The target is a ubiquitin-like protein from Gloeophyllaceae.

Target sequence: MTDDPPSTSASPKKPALQIQLIFQNNVIPFRVRPNTPARKFLDTALNMWHLDRGSVRFVYNGKRVREEDTPEQLGMENGDEVDVLIEQFGGSSS

Starting minibinder sequence: SPELERLIELGRNAIKLSEEEAKEVAKRLVDMYKNDGSVRNASPEIRQAFLNALLPLYVVIDDDEDIEKAIKSVIDSQ

The predicted pose of the binder on its target:
Amino acid sequence: MTDDPPSTSASPKKPALQIQLIFQNNVIPFRVRPNTPARKFLDTALNMWHLDRGSVRFVYNGKRVREEDTPEQLGMENGDEVDVLIEQFGGSSS
Amino acid sequence: SPELERLIELGRNAIKLSEEEAKEVAKRLVDMYKNDGSVRNASPEIRQAFLNALLPLYVVIDDDEDIEKAIKSVIDSQ
């Protein structure tokens, strides 16, 4: 019986992470697996906030999050936050 | 509909549900959408509340392909 921090498990499943998407003063928490494509939770946030895909960018740890990235690839940990920021264009609007 | 309101509240708090609870709530929401015209024809506010409940469940449910496809179908029909 030794003090081994990780539980010895034959299970191939990776534990889910709790992350938060933040848009201005609004927060949406998500529970995602490390291998889930970011588009799943990014598209969800866009739908809930009524945002167009081209109107915002997603930033984690100073880097832009792309829809094919995964939390594992980005090095996300439980409790991390993703910022949703309005995309700045050349100033044209209709 | 008191059942719809309860399910919506549970879905909004999907992160607090167990994996099995999340699947059960999602199954009920999908079933109501497909079988109950009152959800599909509801006011924009009610349809948005429904979507706001179903979307977090969709993200949480990652190991059941059948229910993921069912949820996606409802989301895409919006």

All structures and shifts in binding described here are computed, and none has been checked by experiment.

## Positions 61 and 62

Does changing the binder's isoleucine 61 to threonine and aspartate 62 to arginine make it stronger or weaker?

Prediction: Much weaker. In the parent (the best design so far), Ile61 hydrogen-bonds through its backbone to target Lys40, and Asp62 pairs with target Arg33. The variant has no reliable modelled placement. Repulsion between arginines is plausible, but neither change is tested alone.

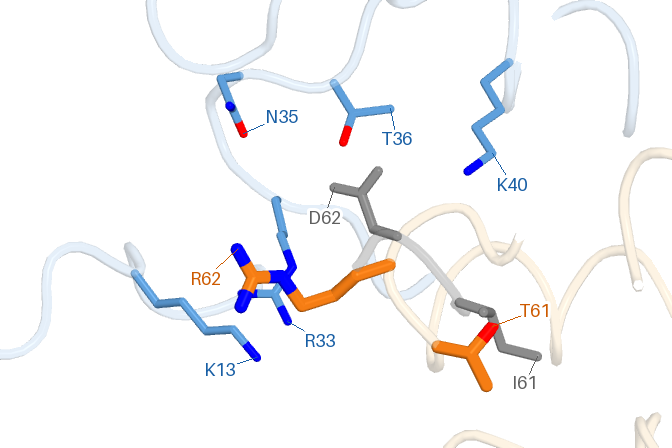
Isoleucine 61 to threonine and aspartate 62 to arginine, overlaid on the parent's pose near target Arg33 and Lys40, with old side chains gray, new ones orange and target residues blue. The close-ups each come from a single predicted structure, whose polar contacts are dashed; the text follows the consensus of the predictions, so the two can differ.

## Position 56

What does proline 56 to glutamate do to affinity?

Prediction: Leaves it about the same. Both side chains rest against target Met48, and the charge finds no partner. The parent stays.

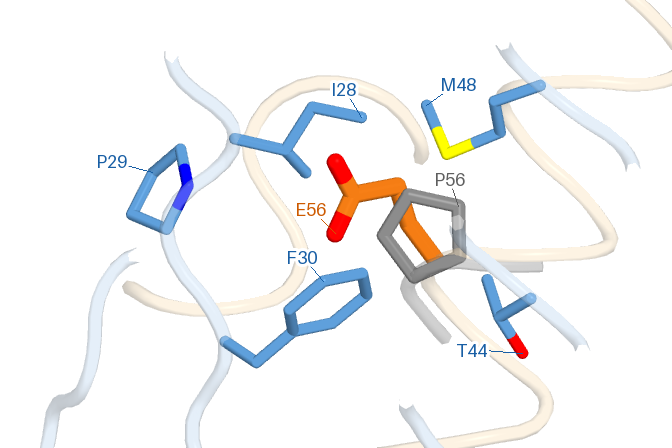
Proline 56 to glutamate, near target Ile28 and Met48.

## Position 55

Say we change leucine 55 to phenylalanine. Gain, loss, or no real change?

Prediction: Loss. Leu55, in the binder's third helix, lies against target Thr44, Asn47 and Met48. The variant's placement is uncertain, but a rigid ring may fit this helical surface poorly.

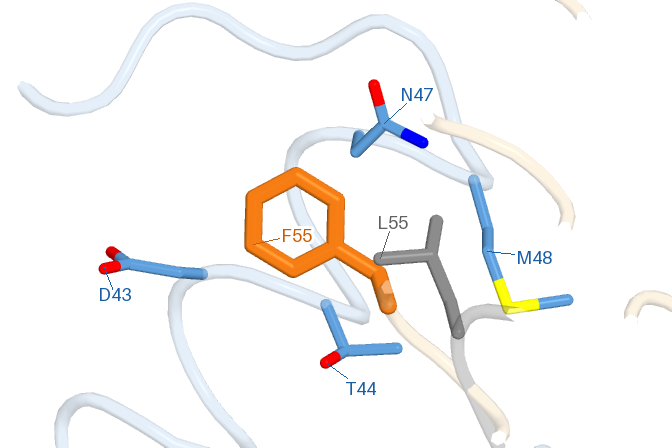
Leucine 55 to phenylalanine, near target Thr44, Asn47 and Met48.

## Position 58

What's the likely effect of tyrosine 58 to aspartate?

Prediction: Likely a large loss in binding. Tyr58 packs against target Lys40 and hydrogen-bonds to it through the backbone. No dependable pose emerges with aspartate, which suggests that a complementary charge cannot replace the ring's packing.

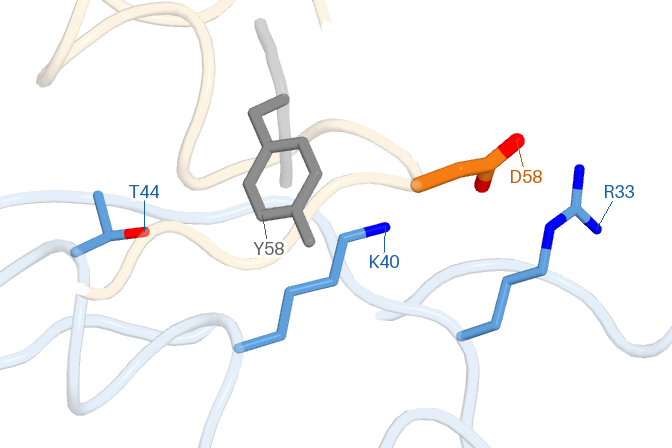
Tyrosine 58 to aspartate, overlaid on the parent's pose near target Lys40.

## Position 56

Does proline 56 to methionine give a stronger binder or a weaker one?

Prediction: A stronger one. Methionine keeps the contact with target Met48 and reaches target Ile28. Since glutamate brings no gain, hydrophobic reach probably matters more than removing a helical proline. Target Lys40 also switches partners, from binder Glu68 to Asp63. This variant becomes the parent.

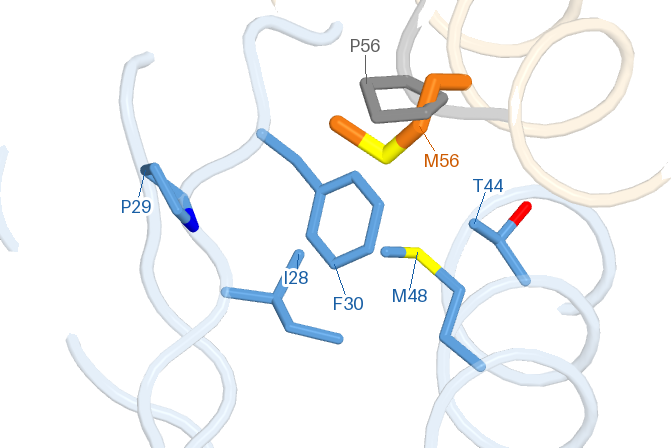
Proline 56 to methionine, near target Ile28, Phe30 and Met48.

## Position 60

What does valine 60 to methionine do to affinity?

Prediction: Raises it greatly. Both residues only graze target Arg31, so their own contacts do not explain the gain. Binder Met56 now meets target Phe30, which may contribute. The change is carried forward.

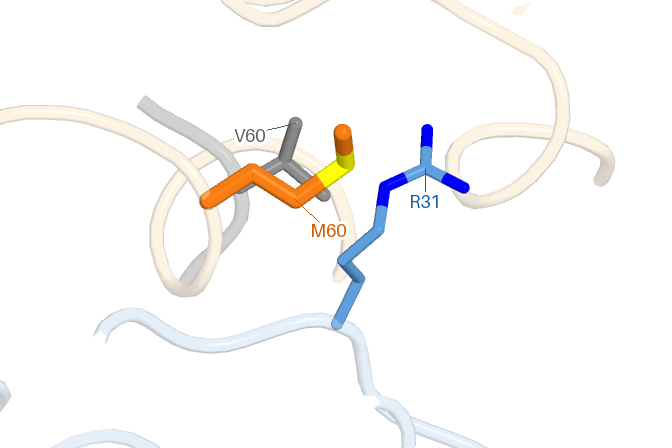
Valine 60 to methionine, beside target Arg31.

## Positions 52 and 55

Say we change asparagine 52 to tyrosine and leucine 55 to glutamine. Gain, loss, or no real change?

Prediction: Gain. Asn52 touches target Met48, while the larger tyrosine also covers target Ile28 and Thr44. Gln55 preserves leucine's packing on target Thr44 and Asn47, and its amide adds a hydrogen bond to Asn47. Either could be responsible, and both enter the parent.

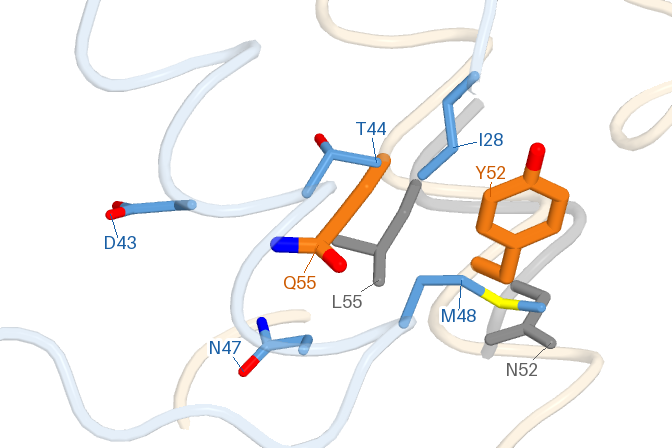
Asparagine 52 to tyrosine and leucine 55 to glutamine, near target Ile28, Thr44, Asn47 and Met48.

## Positions 52 and 62

What's the likely effect of tyrosine 52 to arginine with aspartate 62 to asparagine?

Prediction: Likely a loss. Arg52 gives up the ring's broad packing and just brushes target Met48. Neutral Asn62 touches target Arg33 and hydrogen-bonds to target Thr36, but the salt bridge is gone. Their separate costs are unknown.

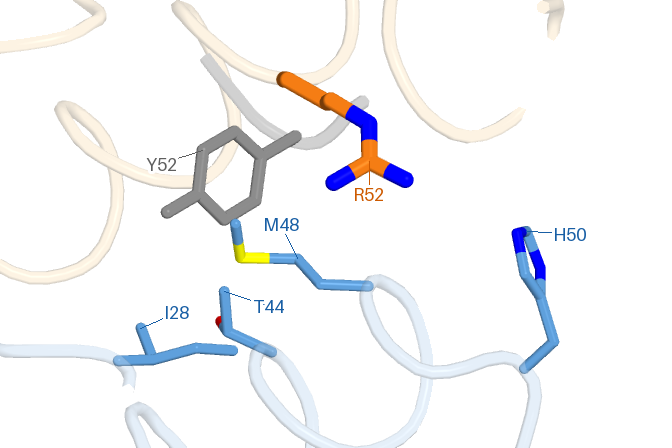
Tyrosine 52 to arginine, near target Ile28, Thr44 and Met48.

## Positions 15 and 68

Is a variant with isoleucine 15 to histidine and glutamate 68 to alanine stronger or weaker than the parent?

Prediction: Weaker. Ile15, in the first helix, lies on target Pro29 and Arg31, with a backbone hydrogen bond to the latter. Histidine trades Arg31 for target Phe30. Alanine removes the fourth helix's salt bridge to target Arg39. Either loss could matter.

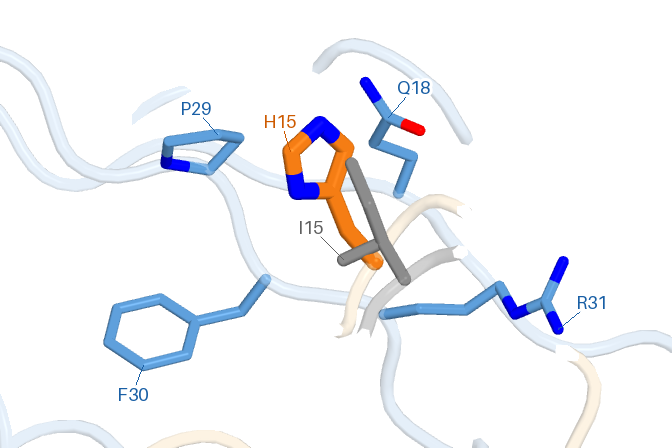
Isoleucine 15 to histidine, near target Pro29, Phe30 and Arg31.

## Position 15

What does isoleucine 15 to methionine do to affinity?

Prediction: Lowers it sharply. Methionine retains the backbone bond to target Arg31 and adds target Gln18 and Phe30, but, like histidine, stops packing against Arg31. Isoleucine's branched shape may suit this strand better, though the contacts hardly explain so large a drop.

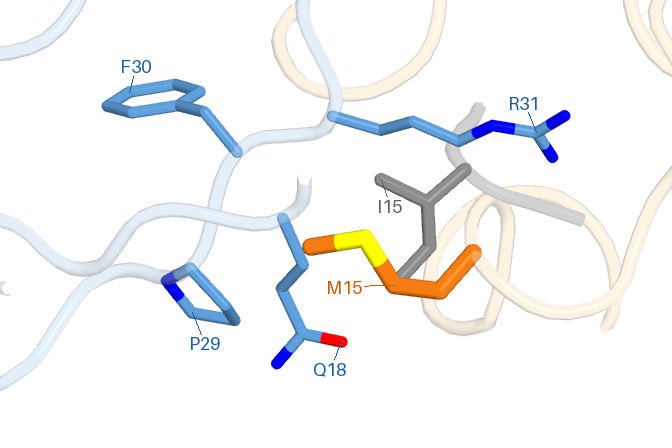
Isoleucine 15 to methionine, near target Gln18, Pro29, Phe30 and Arg31.

## Position 63

Say we change aspartate 63 to tyrosine. Gain, loss, or no real change?

Prediction: A large loss. From a binder loop, Asp63 forms salt bridges with target Arg39 and Lys40. Tyrosine makes no lasting contact. Binder Glu68 picks up Lys40, apparently without making up for the missing charge.

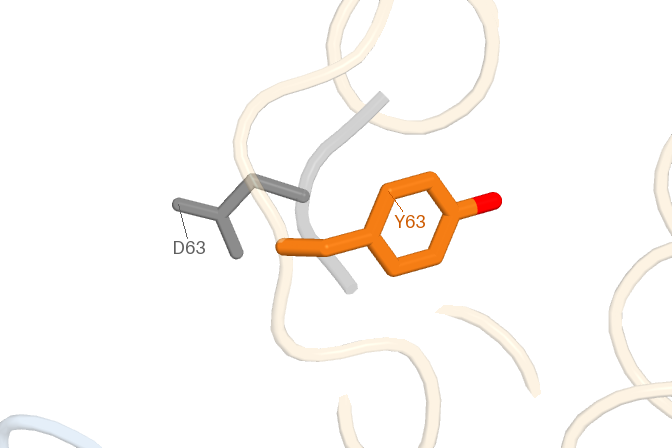
Aspartate 63 to tyrosine, with the parent overlaid on the new pose and no target residue near enough to draw.

## Position 68

What's the likely effect of glutamate 68 to serine?

Prediction: Likely a large loss. Short, neutral serine loses the salt bridge to target Arg39 and only skims target Lys40. Charge probably matters, although the double variant containing alanine here suffers less, which the contacts leave unexplained.

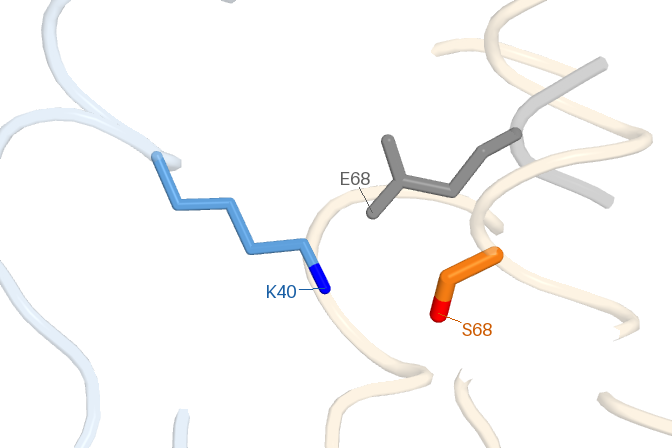
Glutamate 68 to serine, beside target Lys40, with the parent overlaid on the new pose.

## Position 55

Does glutamine 55 to lysine give a stronger binder or a weaker one?

Prediction: A much weaker one. Lysine still hydrogen-bonds to target Asn47, but its packing moves from target Thr44 and Asn47 to Met48. Binder Tyr52 and Met56 also leave Thr44. The hydrogen bond alone seems insufficient without the surrounding fit.

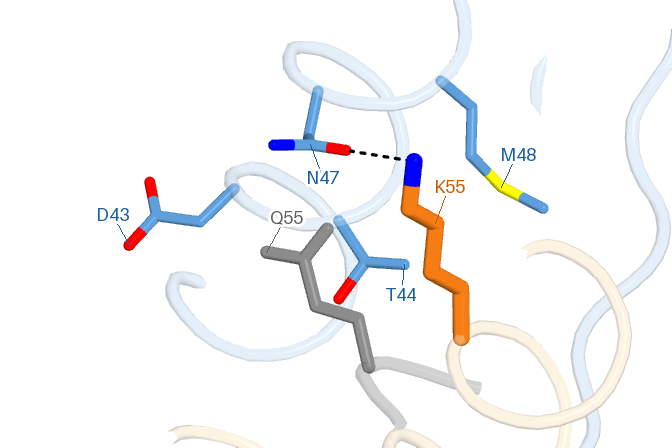
Glutamine 55 to lysine, near target Thr44, Asn47 and Met48.

## Positions 51 and 59

What do leucine 51 to phenylalanine and valine 59 to alanine do to affinity?

Prediction: Lower it greatly. Leu51 touches target Asn47, whereas phenylalanine finds no steady partner. Val59 nestles among target Phe30, Val32, Lys40 and Phe41, of which alanine reaches only Phe30. The binder shifts position. An underfilled hydrophobic site is a plausible cause, but the changes are not separated.

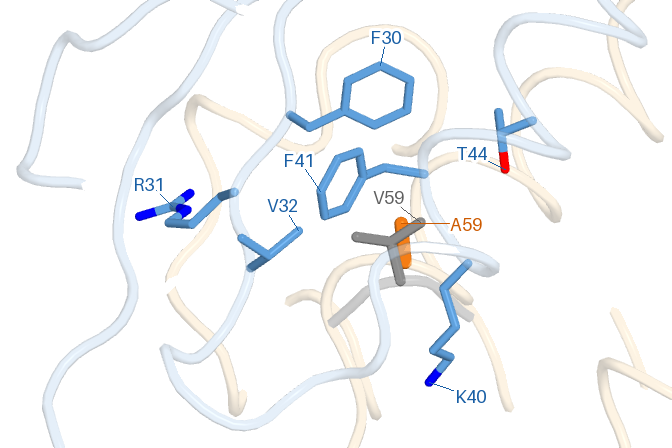
Valine 59 to alanine, near target Phe30, Val32, Lys40 and Phe41.

## Position 52

Say we change tyrosine 52 to tryptophan. Gain, loss, or no real change?

Prediction: Loss. The bigger ring keeps target Met48 but loses Ile28 and Thr44. Like asparagine and arginine, it covers less of this patch than tyrosine, suggesting that shape counts for more than size.

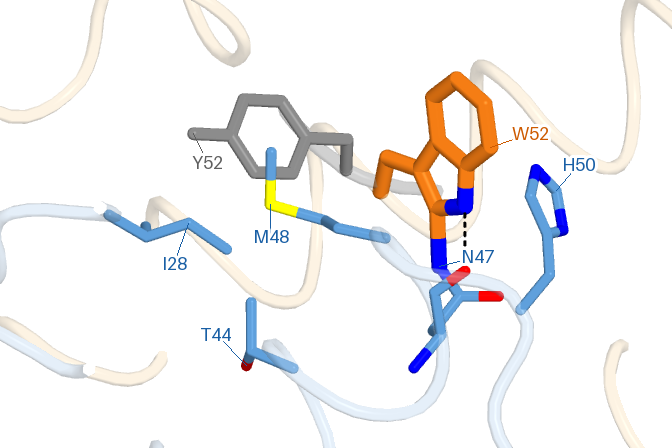
Tyrosine 52 to tryptophan, near target Ile28, Thr44 and Met48.

## Position 62

What's the likely effect of aspartate 62 to serine?

Prediction: Likely a large loss. The salt bridge to target Arg33 becomes a hydrogen bond, and binder Gln55 lets go of target Asn47. Every variant lacking Asp62 fares worse, which points to a preference for negative charge, though only serine is tested alone.

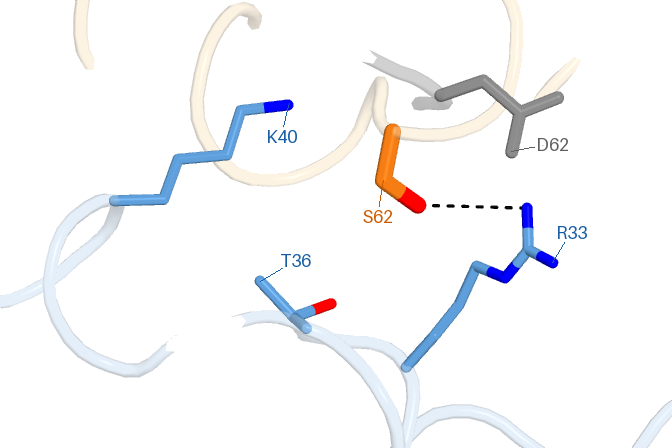
Aspartate 62 to serine, near target Arg33, Thr36 and Lys40.

## The design and its interface

The best design carries asparagine 52 to tyrosine, leucine 55 to glutamine, proline 56 to methionine and valine 60 to methionine. It has a confidently modelled interface and is predicted to bind far better than the starting design.

Its sequence: SPELERLIELGRNAIKLSEEEAKEVAKRLVDMYKNDGSVRNASPEIRQAFLYALQMLYVMIDDDEDIEKAIKSVIDSQ

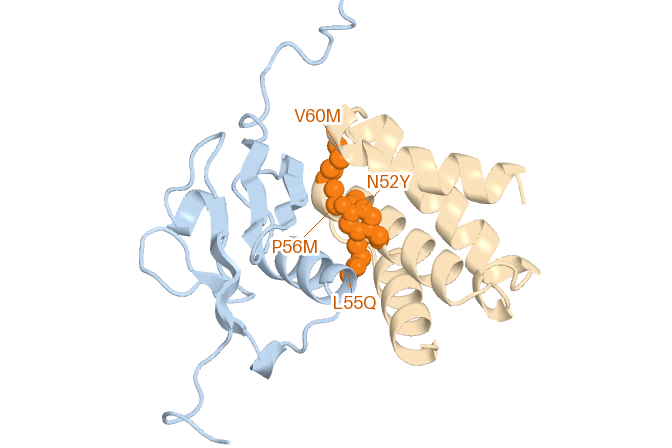
The final complex, with the target pale blue, the binder pale orange and the changed side chains as orange spheres.

The predictions favor a third helix that fits closely over the target's hydrophobic surface. Binder Tyr52 and Met56 cover target Ile28 and Thr44, Val59 sits against target Phe30 and Phe41, and Tyr58 rests on target Lys40. Binder position 55 suits glutamine, which both packs and hydrogen-bonds at target Asn47. Methionine is favored at binder position 60, for unclear reasons.

Around this core, the predictions favor branched Ile15 against target Pro29 and Arg31, and acidic side chains at binder positions 62, 63 and 68, facing target Arg33, Arg39 and Lys40. They argue against neutralizing those acids, swapping Tyr58 for aspartate, or putting tryptophan at binder position 52, phenylalanine or lysine at 55, or methionine at 15.